The binder covers a surface made of a helical patch and several neighbouring strands on a DUF4878 domain-containing protein from Acidithiobacillus. It is a 72-residue minibinder with two helices. Every structure here is a prediction, and every verdict on binding comes from scoring those predicted interfaces, not from measurement.

Target sequence: MSKSFHWTAMMFMVLSMAGCASADHQSSPKAVATAYMRDVLHDKARSAIELTHGYAMATPKGQAELRHDADRREKRVAHKVAHDLSKDGGITKTTVDKVEKMGKNTAVTISITTGNGKVSKVVVFTSRHHGKWYCDYIL

Starting binder: SKKKRKILKKILKKIYKSIEKVYKEYKKVKELEKKDDDEDLKKIIKNLIKKLTNLFSALHDVEYLIYSNDDD

Structure prediction before any mutation:
Amino acid sequence: MSKSFHWTAMMFMVLSMAGCASADHQSSPKAVATAYMRDVLHDKARSAIELTHGYAMATPKGQAELRHDADRREKRVAHKVAHDLSKDGGITKTTVDKVEKMGKNTAVTISITTGNGKVSKVVVFTSRHHGKWYCDYIL
Amino acid sequence: SKKKRKILKKILKKIYKSIEKVYKEYKKVKELEKKDDDEDLKKIIKNLIKKLTNLFSALHDVEYLIYSNDDD
């Protein structure tokens, strides 16, 4: 490990940049909800499940099961979502409408606008554990 | 066991449905409270938030039993 001030500062800057890239997704309820929905909407269920508290707390075997279940669920749903989005002209805008603290959970409401002007809303429930924000459920 | 995990996954699904139901009721009461600044409505809102907190706690406990426990 670095034994000088500038080595420590350089390691901190590298970790801050890596932590900033990593923590940007989990640094706030808004950030983690946006990252989760981006992943879900782009058929990246594996990346989305990794933003959940259940995944973070799982054993390696449990994590593998969660990834498998997420992949299977996405394959089942992906055709319908792709069809519905295509019919509506694709996604043109996503907007965080509201961030609402509800005790230990924070609900993030996101609007999804399609090419035909249709707006759909989802609610992402988030919680903070050990300084990181996680997605617990979407509605 | 395989049977135990299947039952726990069914319980997890029921907890999700309960969260949805309680959240929908929360939204209804919240809309009423916006129109009529009533202390009884604020108390109901507080109680619904407590129910949601408890449901998310139960969600995490059941997830732990399913995915954080390698026991047979």

Each trial swaps binder residues in the incumbent, the best design so far.

Trial 1 changes Tyr26 to Lys, Leu52 to Arg, Phe56 to Met and Asp70 to Leu. Tyr26, in helix 1, hydrogen-bonds to target Glu100 and shares target Met102 with Leu52 of helix 2. Phe56 rests on target Asn105, Phe125 and Asp136, while Asp70, in the tail, hydrogen-bonds to target Thr59. Predicted binding is sharply reduced, with no reliable pose. Placing two charges beside a methionine may be costly, but no swap is isolated.

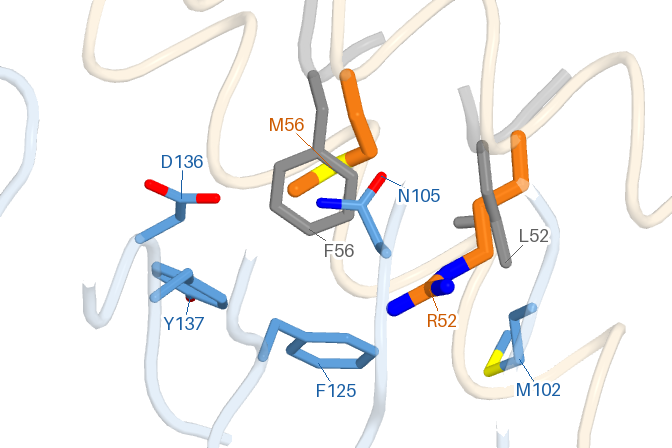
Phe56 to Met and Leu52 to Arg, overlaid on the earlier pose near target Met102, Phe125 and Asp136, with old side chains gray, new ones orange and target residues blue. Only one of the repeated predictions is pictured each time, with dashes for its possible hydrogen bonds; a bond that most other predictions lack is treated as absent in the text.

Trial 2 swaps Ile19 to Asn and Leu59 to Pro, residues that only graze target Tyr137 and Asp136, respectively. Predicted binding is essentially unchanged, and the incumbent stays. Both new residues reach target Tyr137, Asn19 through a hydrogen bond, while contacts around target Met102 reshuffle. Gains and losses may cancel.

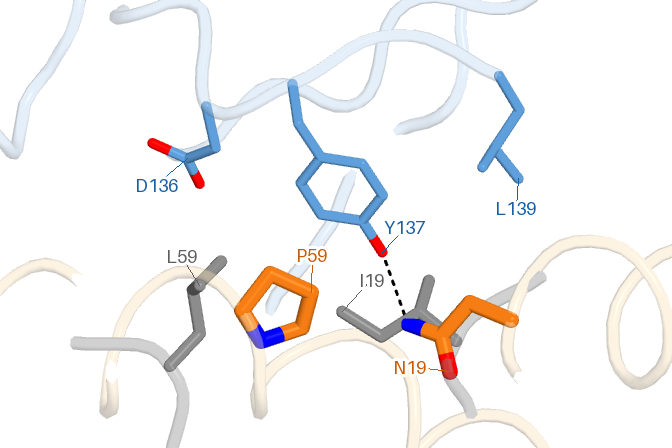
Ile19 to Asn and Leu59 to Pro beside target Asp136, Tyr137 and Leu139.

Trial 3 changes Tyr16 to Gln, where helix 1 lies against target Tyr137. The variant is predicted to bind better and becomes the incumbent. Glutamine keeps that contact, so a ring seems unnecessary here, although the contacts do not explain the gain.

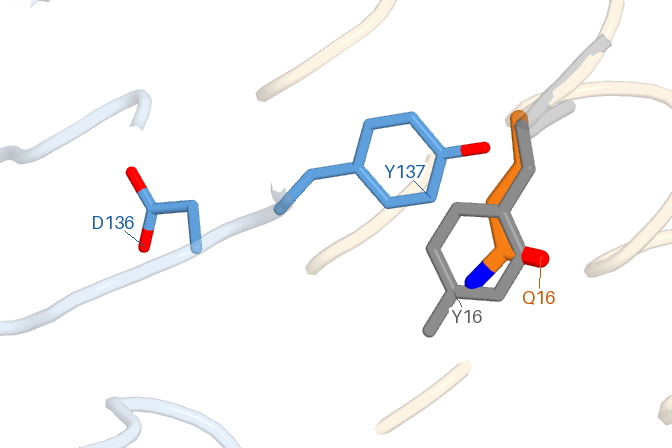
Tyr16 to Gln beside target Asp136 and Tyr137.

Trial 4 pairs Tyr26 to Trp with His60 to Phe. Tyr26 hydrogen-bonds to target Glu100, and His60, in helix 2, hydrogen-bonds to target His53 and touches target Asp136. Predicted affinity falls steeply, and no dependable pose emerges. Both sites stay aromatic but lose their original polar groups, which may matter at either.

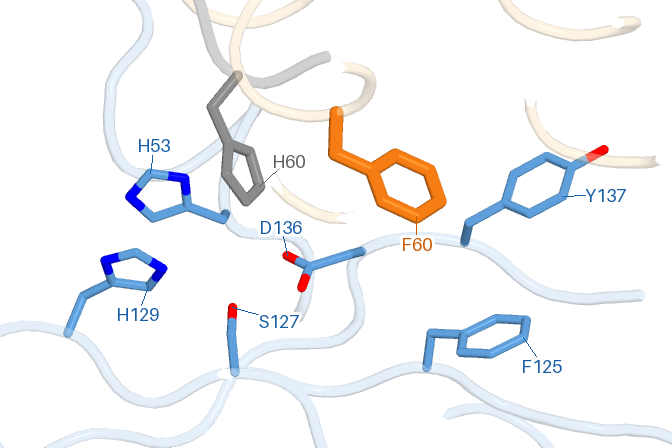
His60 to Phe, overlaid on the earlier pose near target His53, Ser127, His129 and Asp136.

Trial 5 swaps Lys24 to Ile, at a helix 1 position with no lasting target contact. The modelled interaction is about as strong as before, and the swap is not kept. Isoleucine also stays clear of the target, which probably explains the indifference.

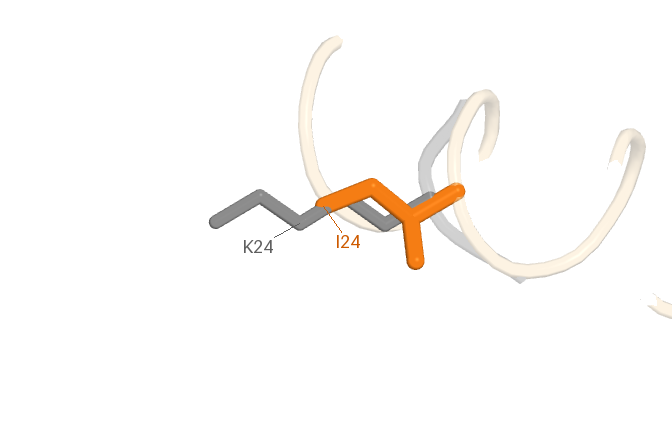
Lys24 to Ile, with no target residue near enough to draw.

Trial 6 changes Glu20 to Gly, Tyr26 to Asp, Phe56 to Glu and Ser68 to Met. Glu20 touches target Leu139, Tyr26 meets target Glu100 and Met102, Phe56 covers target Phe125 and Asp136, and Ser68 hydrogen-bonds to the backbone of target Met57. The design is predicted to bind far worse and cannot be placed with confidence. Acids replacing rings near target Glu100 and Asp136 could bring repulsion as well as lost packing.

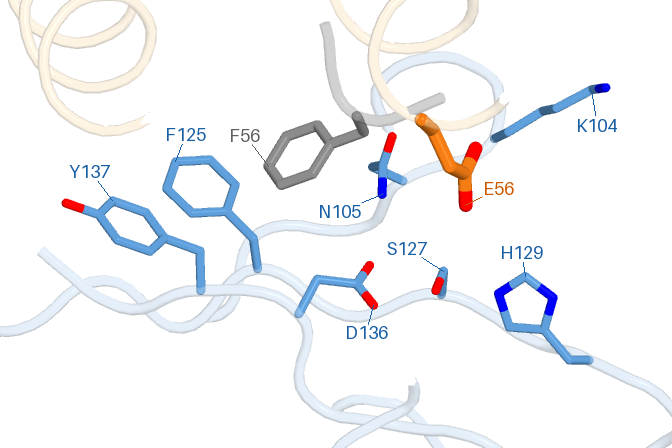
Phe56 to Glu, overlaid on the earlier pose near target Asn105, Phe125 and Asp136.

Trial 7 makes two helix 2 swaps, Thr53 to Asp and Tyr67 to Trp. Thr53 touches target Lys104, while Tyr67 lies on target Ala58, Gly62, Glu65 and Leu66 and hydrogen-bonds to target Thr59. Predicted affinity rises, and both swaps are carried forward. Asp53 adds a hydrogen bond to the backbone of target Lys104, and Trp67 keeps all those contacts except Ala58. The new bond or the broader ring over the small glycine could be responsible.

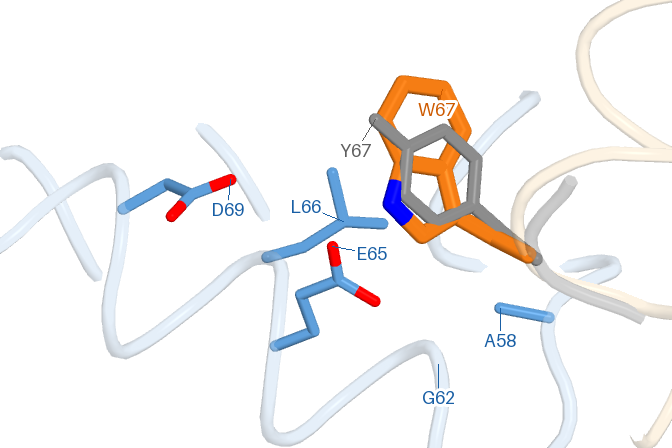
Tyr67 to Trp against target Ala58, Gly62, Glu65, Leu66 and Asp69.

Trial 8 swaps Lys3 to Glu, away from the interface, and Tyr26 to Leu, at the contact with target Glu100 and Met102. The modelled interaction gets weaker. Glu3 makes no steady contact, and Leu26 merely brushes the methionine, so losing the tyrosine's reach and hydrogen bond is the likelier cause.

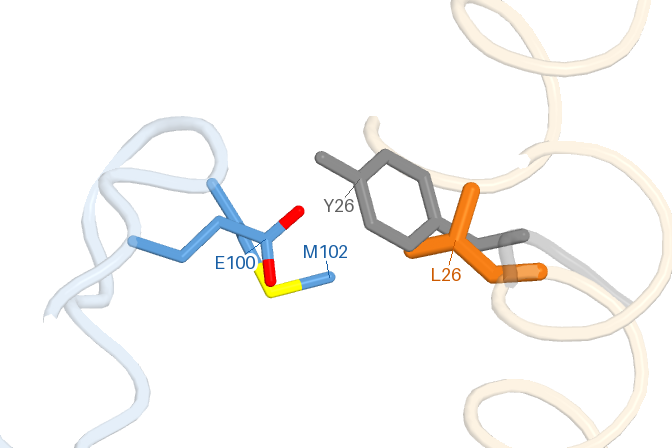
Tyr26 to Leu beside target Glu100 and Met102.

Trial 9 changes Leu59 to Arg and Trp67 to Met. Leu59 now rests on target Asp136, and Trp67 covers the helical patch. By the computed score, the variant is far inferior. Arg59 hydrogen-bonds to the backbone of target Asp136, but Phe56 and His60 lose their packing on that residue. Met67 touches only target Ala58 and Leu66, without the bonds to target Thr59. Both regions appear to be disturbed.

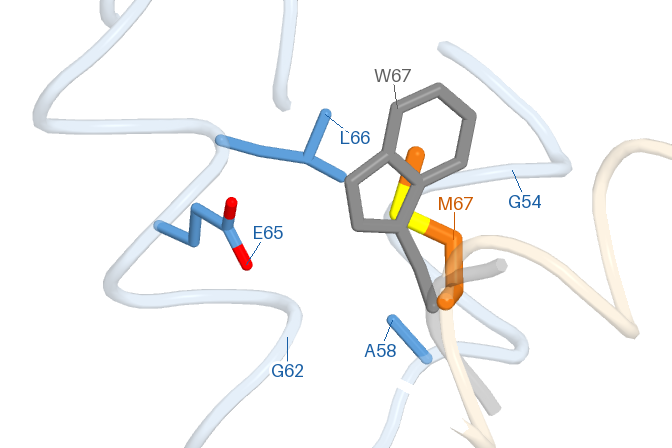
Trp67 to Met near target Ala58, Gly62, Glu65 and Leu66.

Trial 10 swaps only Phe56 to Leu, over target Asn105, Phe125 and Asp136. Predicted binding is greatly reduced. Leucine retains the first two contacts but misses Asp136, and small gains elsewhere do not compensate. The site seems to need the ring's breadth as well as its hydrophobicity.

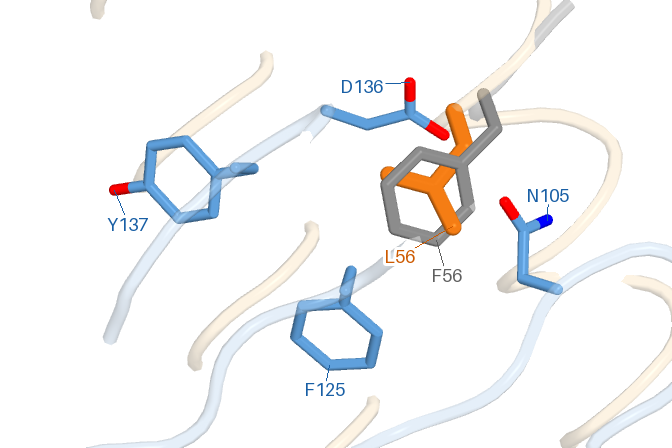
Phe56 to Leu beside target Asn105, Phe125, Asp136 and Tyr137.

Trial 11 changes Glu20 to Phe, where helix 1 meets target Leu139. Predicted affinity falls a long way. Phe20 still touches the leucine, and binder Leu59 slips off target Asp136, which hardly explains so large a drop. A hydrophobic neighbour does not necessarily call for a hydrophobic partner.

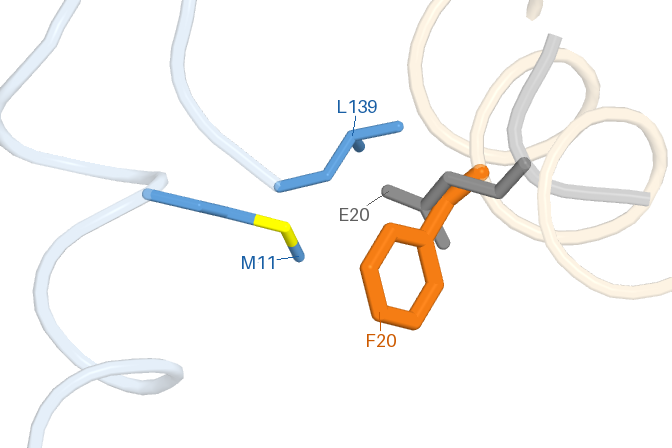
Glu20 to Phe near target Met11 and Leu139, with the old binder overlaid on the new pose.

Trial 12 combines Tyr23 to Leu, His60 to Lys, Glu63 to Ser and Ser68 to Thr. Tyr23, in helix 1, spans target Met102, Val123, Phe125 and Leu139. His60 and Ser68 hydrogen-bond to target His53 and Met57, respectively, and Glu63 skims target Gly54 and Asp136. The modelled interaction gets much weaker, leaving no trustworthy pose. Removing the ring from that hydrophobic cluster is one plausible cause among several.

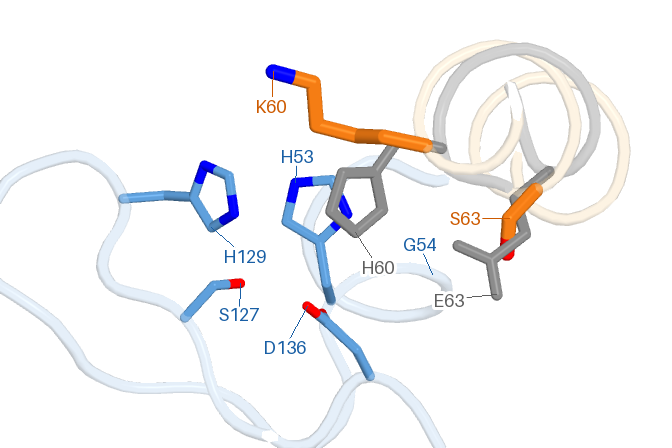
His60 to Lys and Glu63 to Ser, overlaid on the earlier pose near target His53, Gly54 and Asp136.

Trial 13 swaps Tyr26 to Lys, by target Glu100 and Met102, and Leu59 to Phe, on target Asp136. This design is predicted to bind worse. Lys26 forms a salt bridge with the glutamate and still touches the methionine, while Phe59 keeps its contact. An exposed salt bridge may be a poor substitute for a rigid ring, though Phe59 could share the blame.

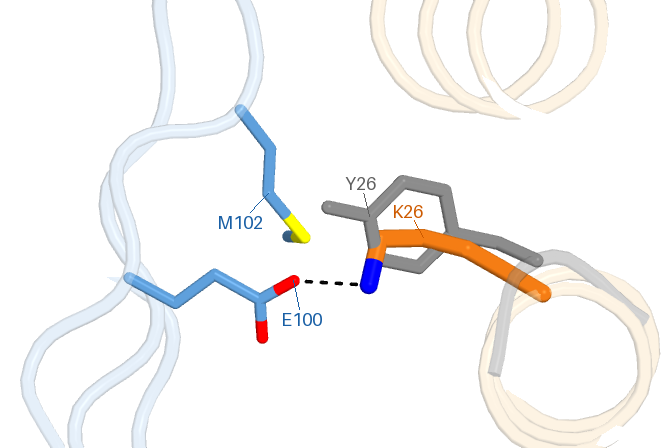
Tyr26 to Lys beside target Glu100 and Met102.

Trial 14 changes Glu20 to Ile, beside target Leu139, and Tyr23 to Phe, on the hydrophobic cluster. Predicted binding is reduced. Phe23 keeps all four partners and Ile20 adds target Tyr137, so their packing does not explain the decline. Each swap removes a polar group, and either loss might matter.

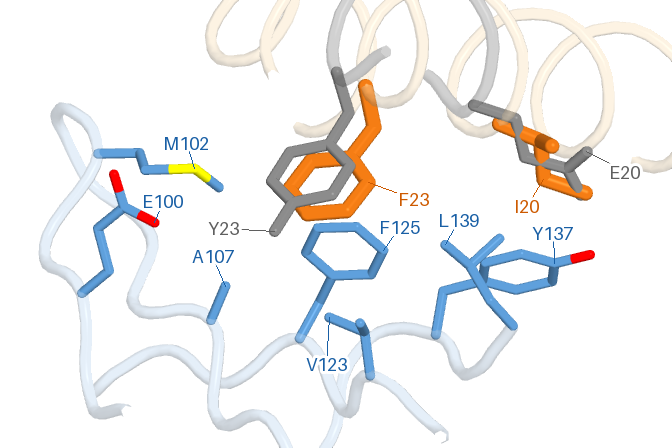
Tyr23 to Phe and Glu20 to Ile near target Met102, Val123, Phe125, Tyr137 and Leu139.

Trial 15 swaps Val29 to Thr, Asn54 to Ala, His60 to Tyr and Ser68 to Gly. The first two have no steady target contact, His60 meets target His53 and Asp136, and Ser68 bonds to the backbone of target Met57. The variant is superior by the computed score, and all four swaps enter the incumbent. Tyr60 trades the bond to His53 for hydrogen bonds to target Ser127 and Asp136, and adds packing on target His129. Gly68 loses the serine's bond, Thr29 and Ala54 stay clear, and Glu63 settles on target Met57. A longer, hydroxyl-tipped ring plausibly suits this polar site, but its contribution is not isolated.

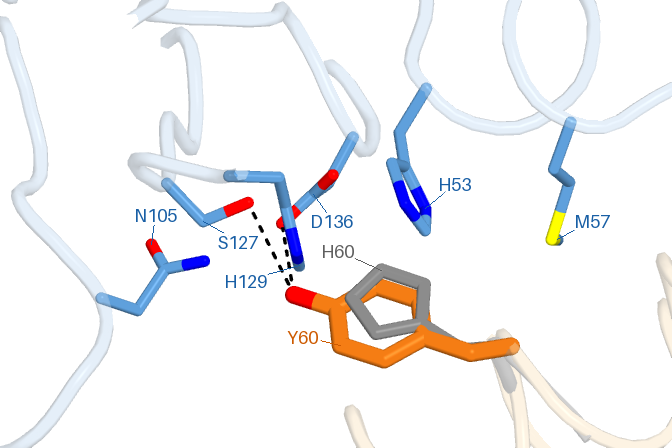
His60 to Tyr among target His53, Ser127, His129 and Asp136.

Trial 16 changes Ile19 to Val, Glu20 to Leu, Tyr60 to Lys and Asp70 to Ile. In the incumbent, Ile19 touches target Phe125, while the other three hydrogen-bond to the target: Glu20 to Tyr137, Tyr60 to Ser127 and Asp136, and Asp70 to Thr59. Predicted affinity falls. Val19 shifts to target Tyr137, Leu20 touches only target Leu139, and Ile70 lies on target Lys61. Lys60 gains a salt bridge with target Asp136, which apparently cannot offset the lost hydrogen bonds.

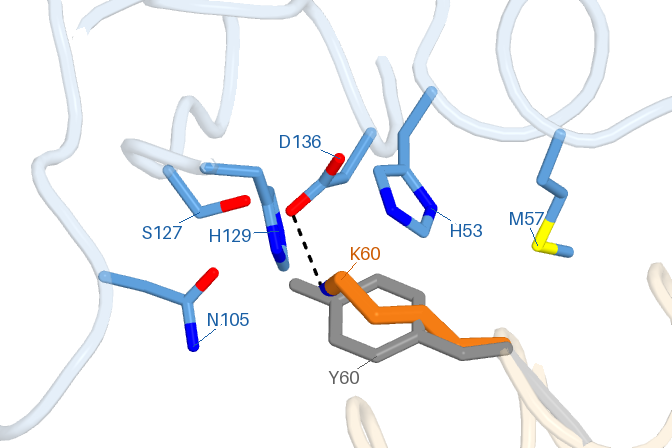
Tyr60 to Lys among target His53, Ser127, His129 and Asp136.

The best design overall comes from trial 15. It has a confidently modelled interface and is predicted to bind far better than the start, carrying Gln16, Thr29, Asp53, Ala54, Tyr60, Trp67 and Gly68.

Final binder: SKKKRKILKKILKKIQKSIEKVYKEYKKTKELEKKDDDEDLKKIIKNLIKKLDALFSALYDVEYLIWGNDDD

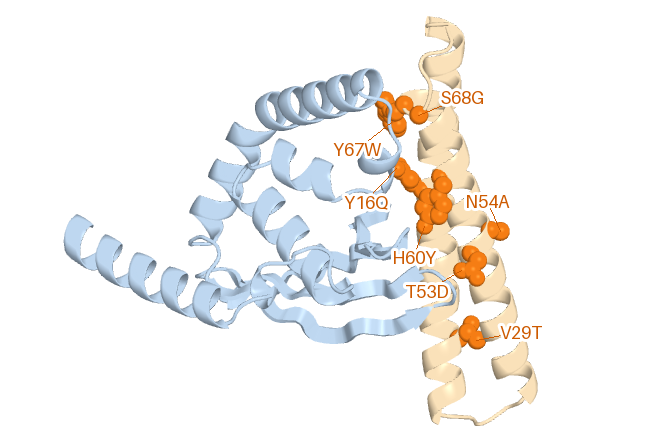
The final complex, with the target pale blue, the binder pale orange and side chains that differ from the start as orange spheres.

The predictions favor a binder whose aromatic side chains span the strands and the helical patch. Phe56 over target Phe125 has the most direct support. Grouped swaps also point to Tyr23 on the hydrophobic cluster, Tyr26 at target Glu100 and Met102, Tyr60 at target Ser127 and Asp136, and Trp67 over target Gly62 and Leu66. Around these, the models favor polar residues: Gln16 and Glu20 by target Tyr137, and, less certainly, Asp53 by target Lys104 and Asp70 by target Thr59. Binder Arg5 and Lys9 form salt bridges with target Glu65 but remain untested. The predictions argue against replacing the rings with aliphatic or charged side chains, even where a salt bridge results, and against making position 20 hydrophobic.